The target is the putative DNA-binding transcriptional regulator AlpA from Pseudomonadota.

Target sequence: MTLELPGLLEKTAFLREKQLVGDAKKQIAGLLPFSRATLWRRVKNGTFPAPIKLSERTTAWSTAEIRKWIADPTGYRASNIHAYR

Starting antibody Fv: VH: EVQLVESGGGLVQPGGSLRLSCAASGFTLRHYQMNWVRQAPGKGLEWVGEILDFKNIVTTHYAESVKGRFTISRDDSKNSLYLQMNSLKTEDTAVYYCARDGLDFNSPDPNTEEPAPWGQGTTVTVSS VL: DIVMTQTPLSLSVTPGQPASISCKSSQSLLDFFGNLELNWVLQKPGQSPQRLIYELSKRDSGVPDRFSGSGSGTDFTLKISRVEAEDVGVYYCMQRYSDPTFGQGTKLEIK

All structures and changes in binding were computational predictions, and none was checked by experiment.

The first design made VL F33D in CDR-L1 (each chain is numbered sequentially, and residues without VH or VL belong to the target). The phenylalanine had rested against F34, T38, R42 and W69. The design ranked level with the starting antibody, which remained the incumbent. The aspartate formed a salt bridge with R42, which may have offset the lost aromatic packing.

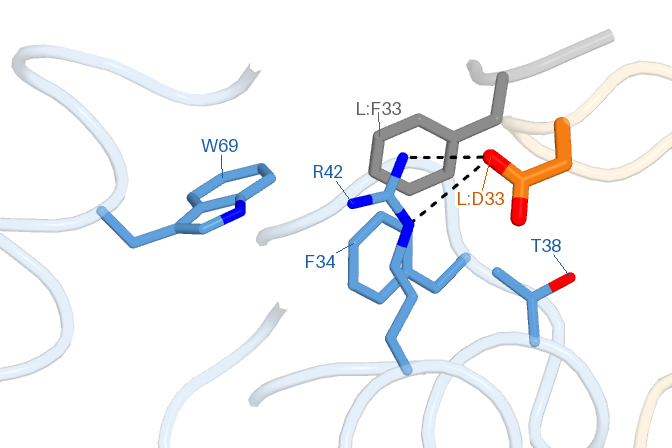
VL F33D near F34, T38, R42 and W69, with the old side chain gray, the new one orange and target residues blue. In every panel, a dashed line is a polar contact in that particular model; the discussion ignores those that don't recur across predictions.

VH I57M changed a CDR-H2 isoleucine that lay against P51, I52, K53 and T59. There was no clear predicted change, and the isoleucine stayed. Methionine reached the same residues, suggesting that this patch accepted a longer, more flexible hydrophobic side chain without rewarding it.

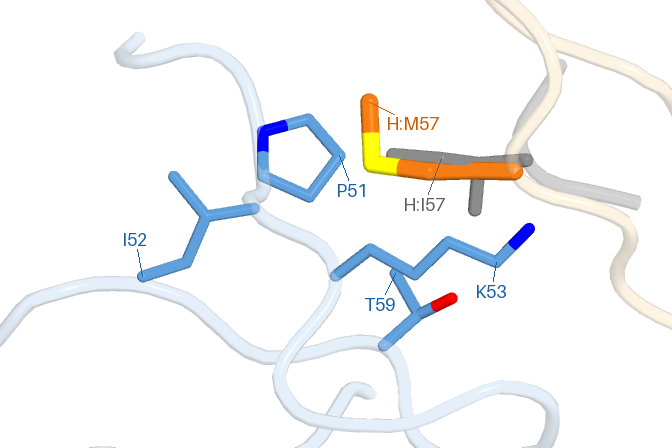
VH I57M beside target P51, I52, K53 and T59.

In CDR-H3, VH L103F replaced a leucine that packed against R41. The result was a near tie, so the incumbent held. The ring touched both R41 and K44, but VH N111 lost its hydrogen bond to N45, and such small changes may have cancelled.

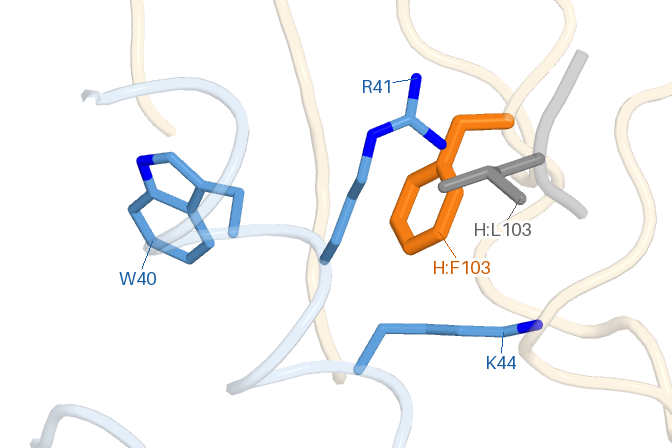
VH L103F with target W40, R41 and K44.

Next came VH N106Y + VL F32G. The CDR-H3 asparagine had touched A83, while the CDR-L1 phenylalanine had met P33 through packing and a hydrogen bond between backbones. This design ranked better and became the incumbent. The tyrosine found no steady partner, the glycine kept the backbone bond, and VL F33 now leaned on P33. Glycine may have let the loop settle differently, but neither mutation was tested alone, so neither could take the credit.

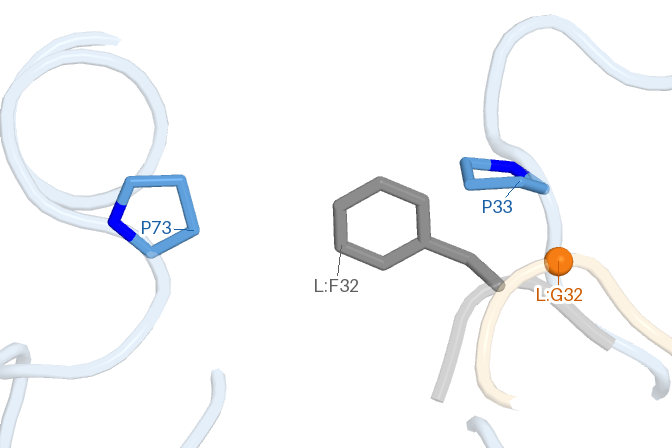
VL F32G with target P33 and P73.

VH I57V shortened the isoleucine that now contacted P51, I52 and T59. It brought a predicted loss and was dropped. Valine retained all those partners, so the contacts did not explain the loss. Since methionine had been tolerated, valine was perhaps too small to fill the space snugly.

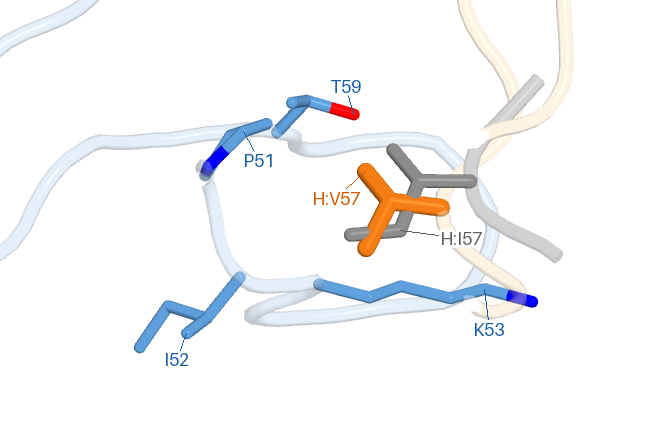
VH I57V beside target P51, I52, K53 and T59.

VL F33D was then made in the current incumbent, where the phenylalanine touched P33, F34, R42 and W69. The design was superior by the score and was carried forward. The aspartate packed against T38 and paired with R42, while VL D31 gained packing with S35 and T38. The same salt bridge had brought no gain in the starting antibody, so the benefit apparently depended on the intervening mutations, plausibly the adjacent glycine.

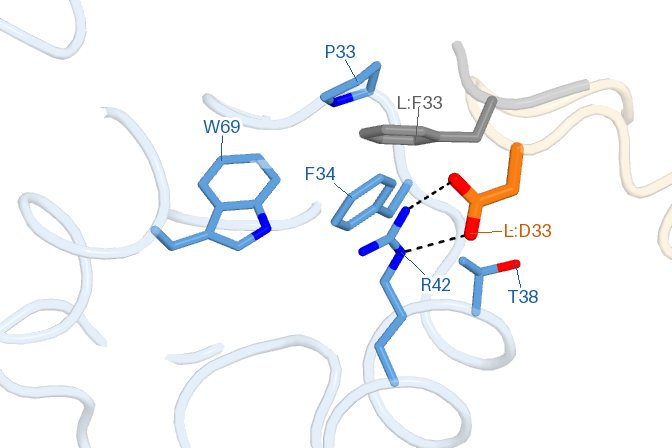
VL F33D among target P33, F34, T38, R42 and W69.

VH K55R exchanged a CDR-H2 lysine that hydrogen-bonded to the N80 backbone and lay against Y84. The ranking hardly moved, and lysine was retained. Arginine made the same contacts, so either long, positive side chain seemed to serve.

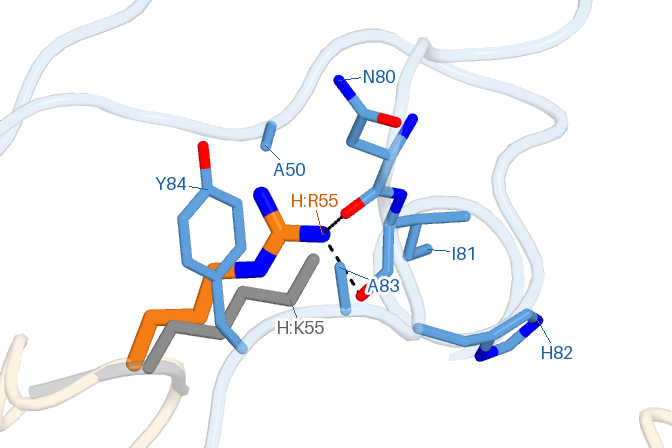
VH K55R near target N80, H82, A83 and Y84.

VL D31T + VL Y97P altered two loops together. The CDR-L1 aspartate had contacted F34 and hydrogen-bonded to S35 and T38; the CDR-L3 tyrosine had touched S35 and shared a backbone hydrogen bond with R36. The predicted loss was large, and the pair was discarded. The antibody could no longer be placed reliably on the target. Proline lacks a backbone NH and threonine lacks aspartate's charged acceptor group, so either could have disrupted this network.

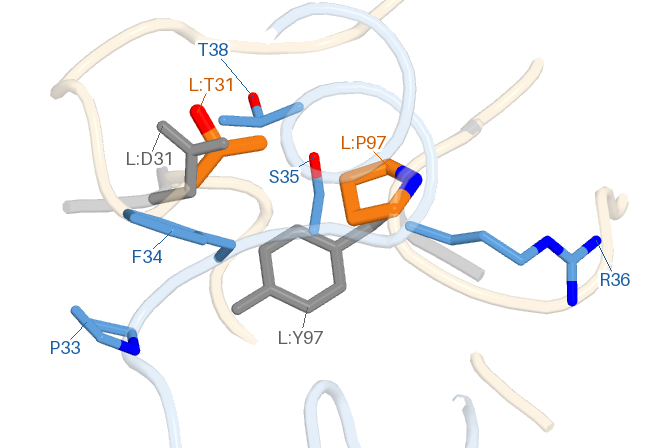
VL D31T + VL Y97P overlaid on the earlier design's pose, with target F34, S35, R36 and T38.

VL D33K reversed the charge of the residue that touched T38 and paired with R42. It ranked far worse, leaving the incumbent in place. Lysine reached F34 but put a positive charge close to R42, and VL D31 lost contacts with S35 and T38. Repulsion probably unsettled this part of the loop.

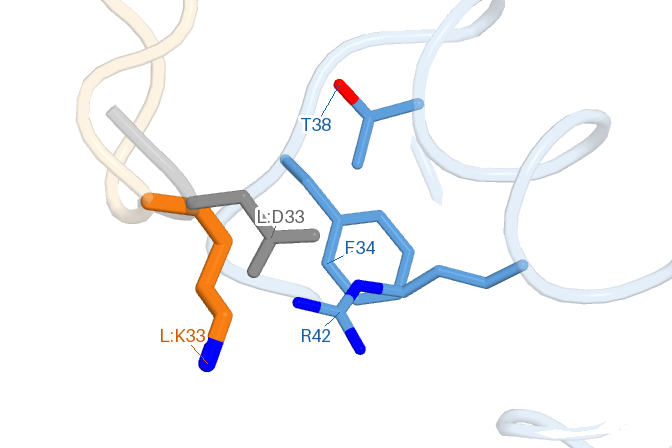
VL D33K with target F34, T38 and R42.

VL D33G removed that same side chain from beside T38 and R42. The design was about equal by the score, and aspartate stayed. Glycine only grazed P33, F34, T38 and R42. The salt bridge therefore looked dispensable: in this background, avoiding a bulky or positive side chain probably mattered more than supplying a negative one.

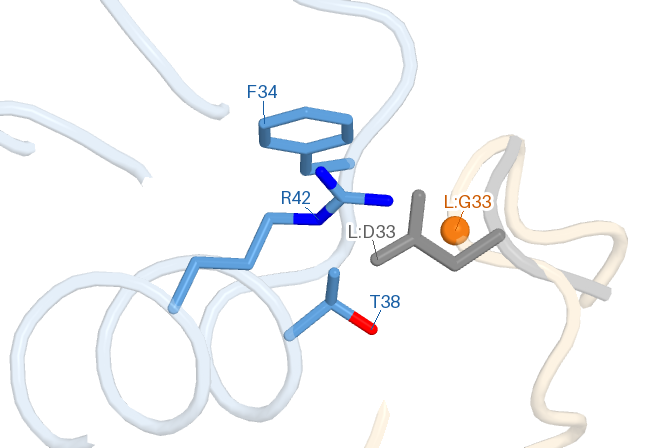
VL D33G with target F34, T38 and R42.

In CDR-H2, VH F54W + VH K55V replaced a phenylalanine nestled against W40, V43 and K44, and the lysine that met N80 and Y84. This design was far inferior by the score and was set aside. No dependable binding geometry emerged. Tryptophan may have crowded the site, or valine may have failed to replace the lysine's reach and hydrogen bond; the effects could not be separated.

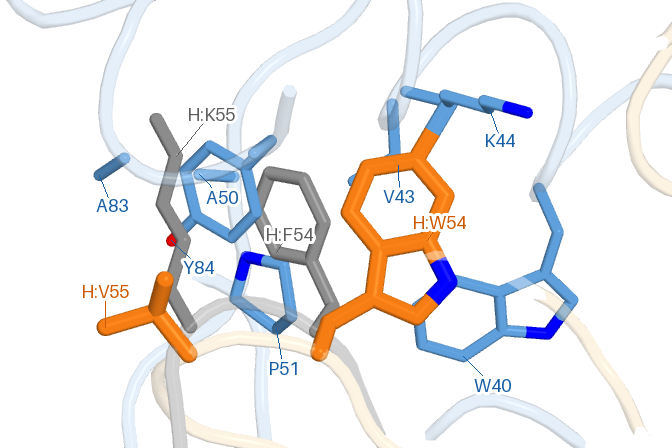
VH F54W + VH K55V near target W40, V43, K44 and Y84.

VH N111D put a negative charge on a CDR-H3 residue that only brushed N45. Neither a clear gain nor a clear loss was predicted, and the incumbent stood. Aspartate made no lasting target contact, so its charge presumably had little to act on.

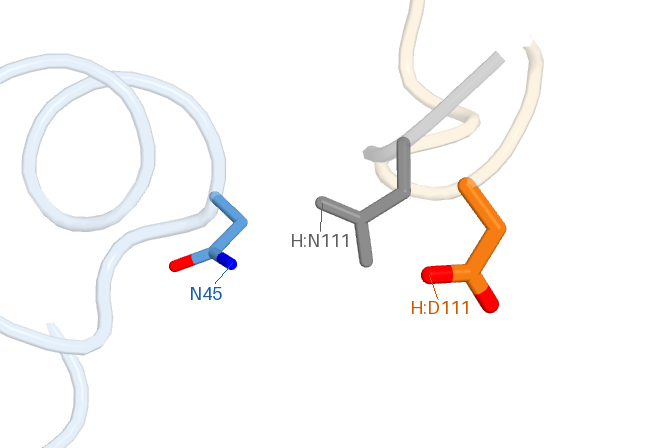
VH N111D beside target N45.

VH D104R replaced a CDR-H3 aspartate that had hydrogen-bonded to K44 through its backbone in the starting complex. A large predicted loss ruled it out. Its placement on the target was too uncertain to give contacts. An arginine may have been repelled by the positive surface around R41 and K44, or the aspartate may have supported the loop's shape.

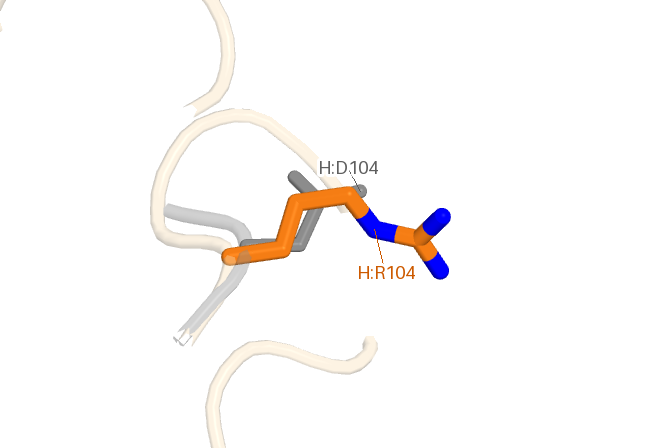
VH D104R superimposed on the earlier design's pose, with no target residue close enough to draw.

Further along CDR-H3, VH S107A removed the hydroxyl from a serine whose backbone hydrogen-bonded to K44. The design ranked far worse and was not kept. Alanine had no stable target contact, VH F105 lost its packing with W40, and VH D109 lost its backbone bond to K44. The hydroxyl probably helped hold the loop in shape, which would explain how a small side-chain change disturbed backbone contacts.

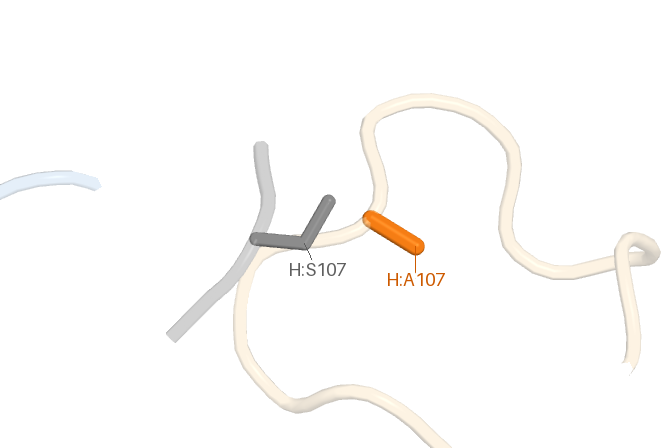
VH S107A with the old binder laid onto the new pose and no target residue close enough to draw.

VH D109E lengthened another CDR-H3 residue whose backbone bonded to K44. It gave a predicted gain and became the incumbent. Glutamate preserved that bond, VH N111 gained a hydrogen bond to the R41 backbone, and VL E37 gained packing and a hydrogen bond with S35. The benefit seemed indirect, perhaps a small adjustment in how the loops sat.

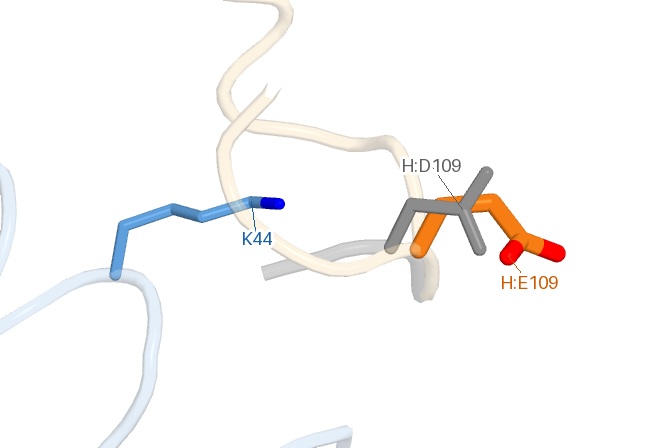
VH D109E beside target K44.

VH E50W replaced the CDR-H2 glutamate that formed a salt bridge with R36. It was inferior by the score, so glutamate remained. Tryptophan packed against R36 and new hydrogen bonds appeared elsewhere, but VH F54 lost W40 and VH I57 lost P51 and T59. The new contacts apparently did not repay the lost charge pairing and displaced packing.

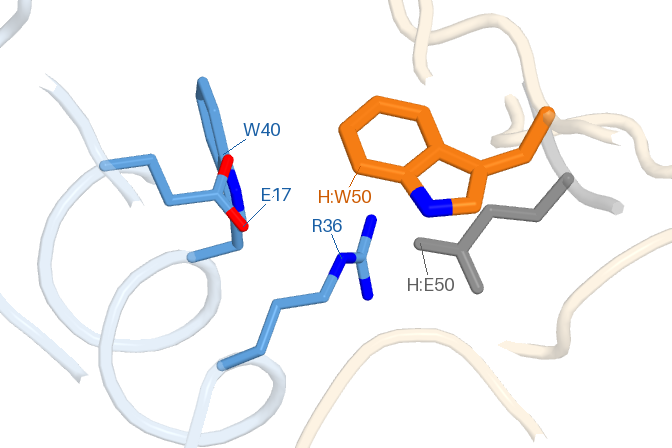
VH E50W with target E17, R36 and W40.

VH F105Y added a hydroxyl to the CDR-H3 ring that lay against W40 and K44. This design ranked far worse and was rejected. No trustworthy model of the complex was obtained, leaving the cause uncertain. The hydroxyl may have lacked room or a hydrogen-bonding partner in a closely packed site.

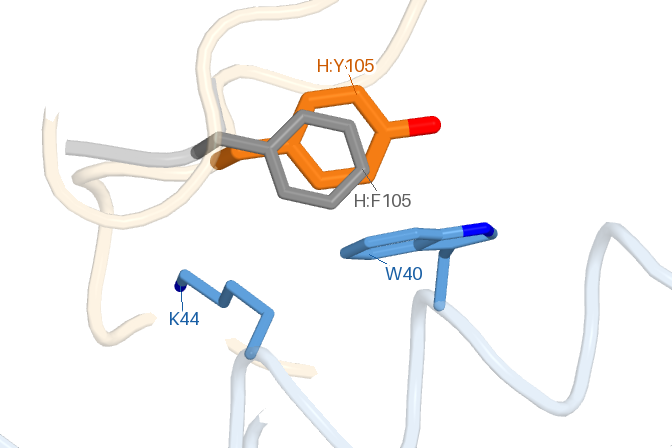
VH F105Y overlaid on the earlier design's pose, with target W40 and K44.

The best design overall carried VH N106Y + VH D109E + VL F32G + VL F33D. It ranked far better than the starting antibody, and its interface, where VH Y106 now touched Y84, was predicted with moderate confidence.

Final sequence: VH: EVQLVESGGGLVQPGGSLRLSCAASGFTLRHYQMNWVRQAPGKGLEWVGEILDFKNIVTTHYAESVKGRFTISRDDSKNSLYLQMNSLKTEDTAVYYCARDGLDFYSPEPNTEEPAPWGQGTTVTVSS VL: DIVMTQTPLSLSVTPGQPASISCKSSQSLLDGDGNLELNWVLQKPGQSPQRLIYELSKRDSGVPDRFSGSGSGTDFTLKISRVEAEDVGVYYCMQRYSDPTFGQGTKLEIK

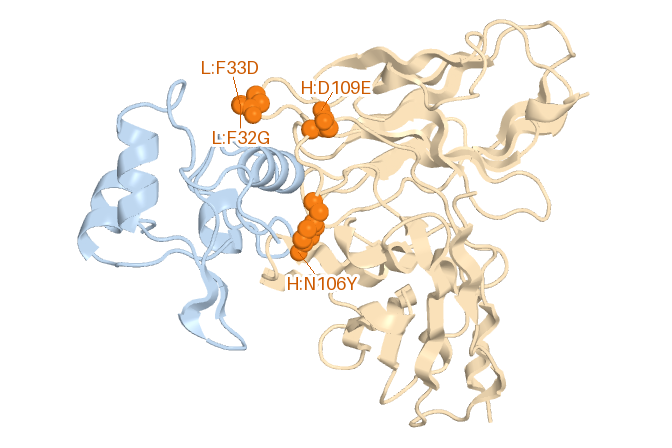
The final complex, with the target pale blue, the binder pale orange and side chains that differ from the start as orange spheres.

The predictions favored a binder that met AlpA's positive residues with acidic side chains: VH E50 at R36, VL D99 at K25 and R36, and VL E37 and VL E55 at R41, although only VH E50 was varied. Along P33 to T38, they favored retaining the hydrogen bonds of VL D31 and the VL Y97 backbone. With VL G32 and VH Y106 present, a small residue, aspartate or glycine, suited VL position 33.

The preferred packing came from phenylalanines at VH 54 and VH 105 around W40 and K44, isoleucine or methionine at VH 57, and lysine or arginine at VH 55. In CDR-H3, the predictions also favored VH D104, VH S107 and VH E109, probably for a loop shape that presented its backbone to K44. They disfavored positive charge at VL 33 or VH 104, tryptophan at VH 50, valine at VH 57, tyrosine at VH 105 and alanine at VH 107, as well as the pairs VL D31T + VL Y97P and VH F54W + VH K55V.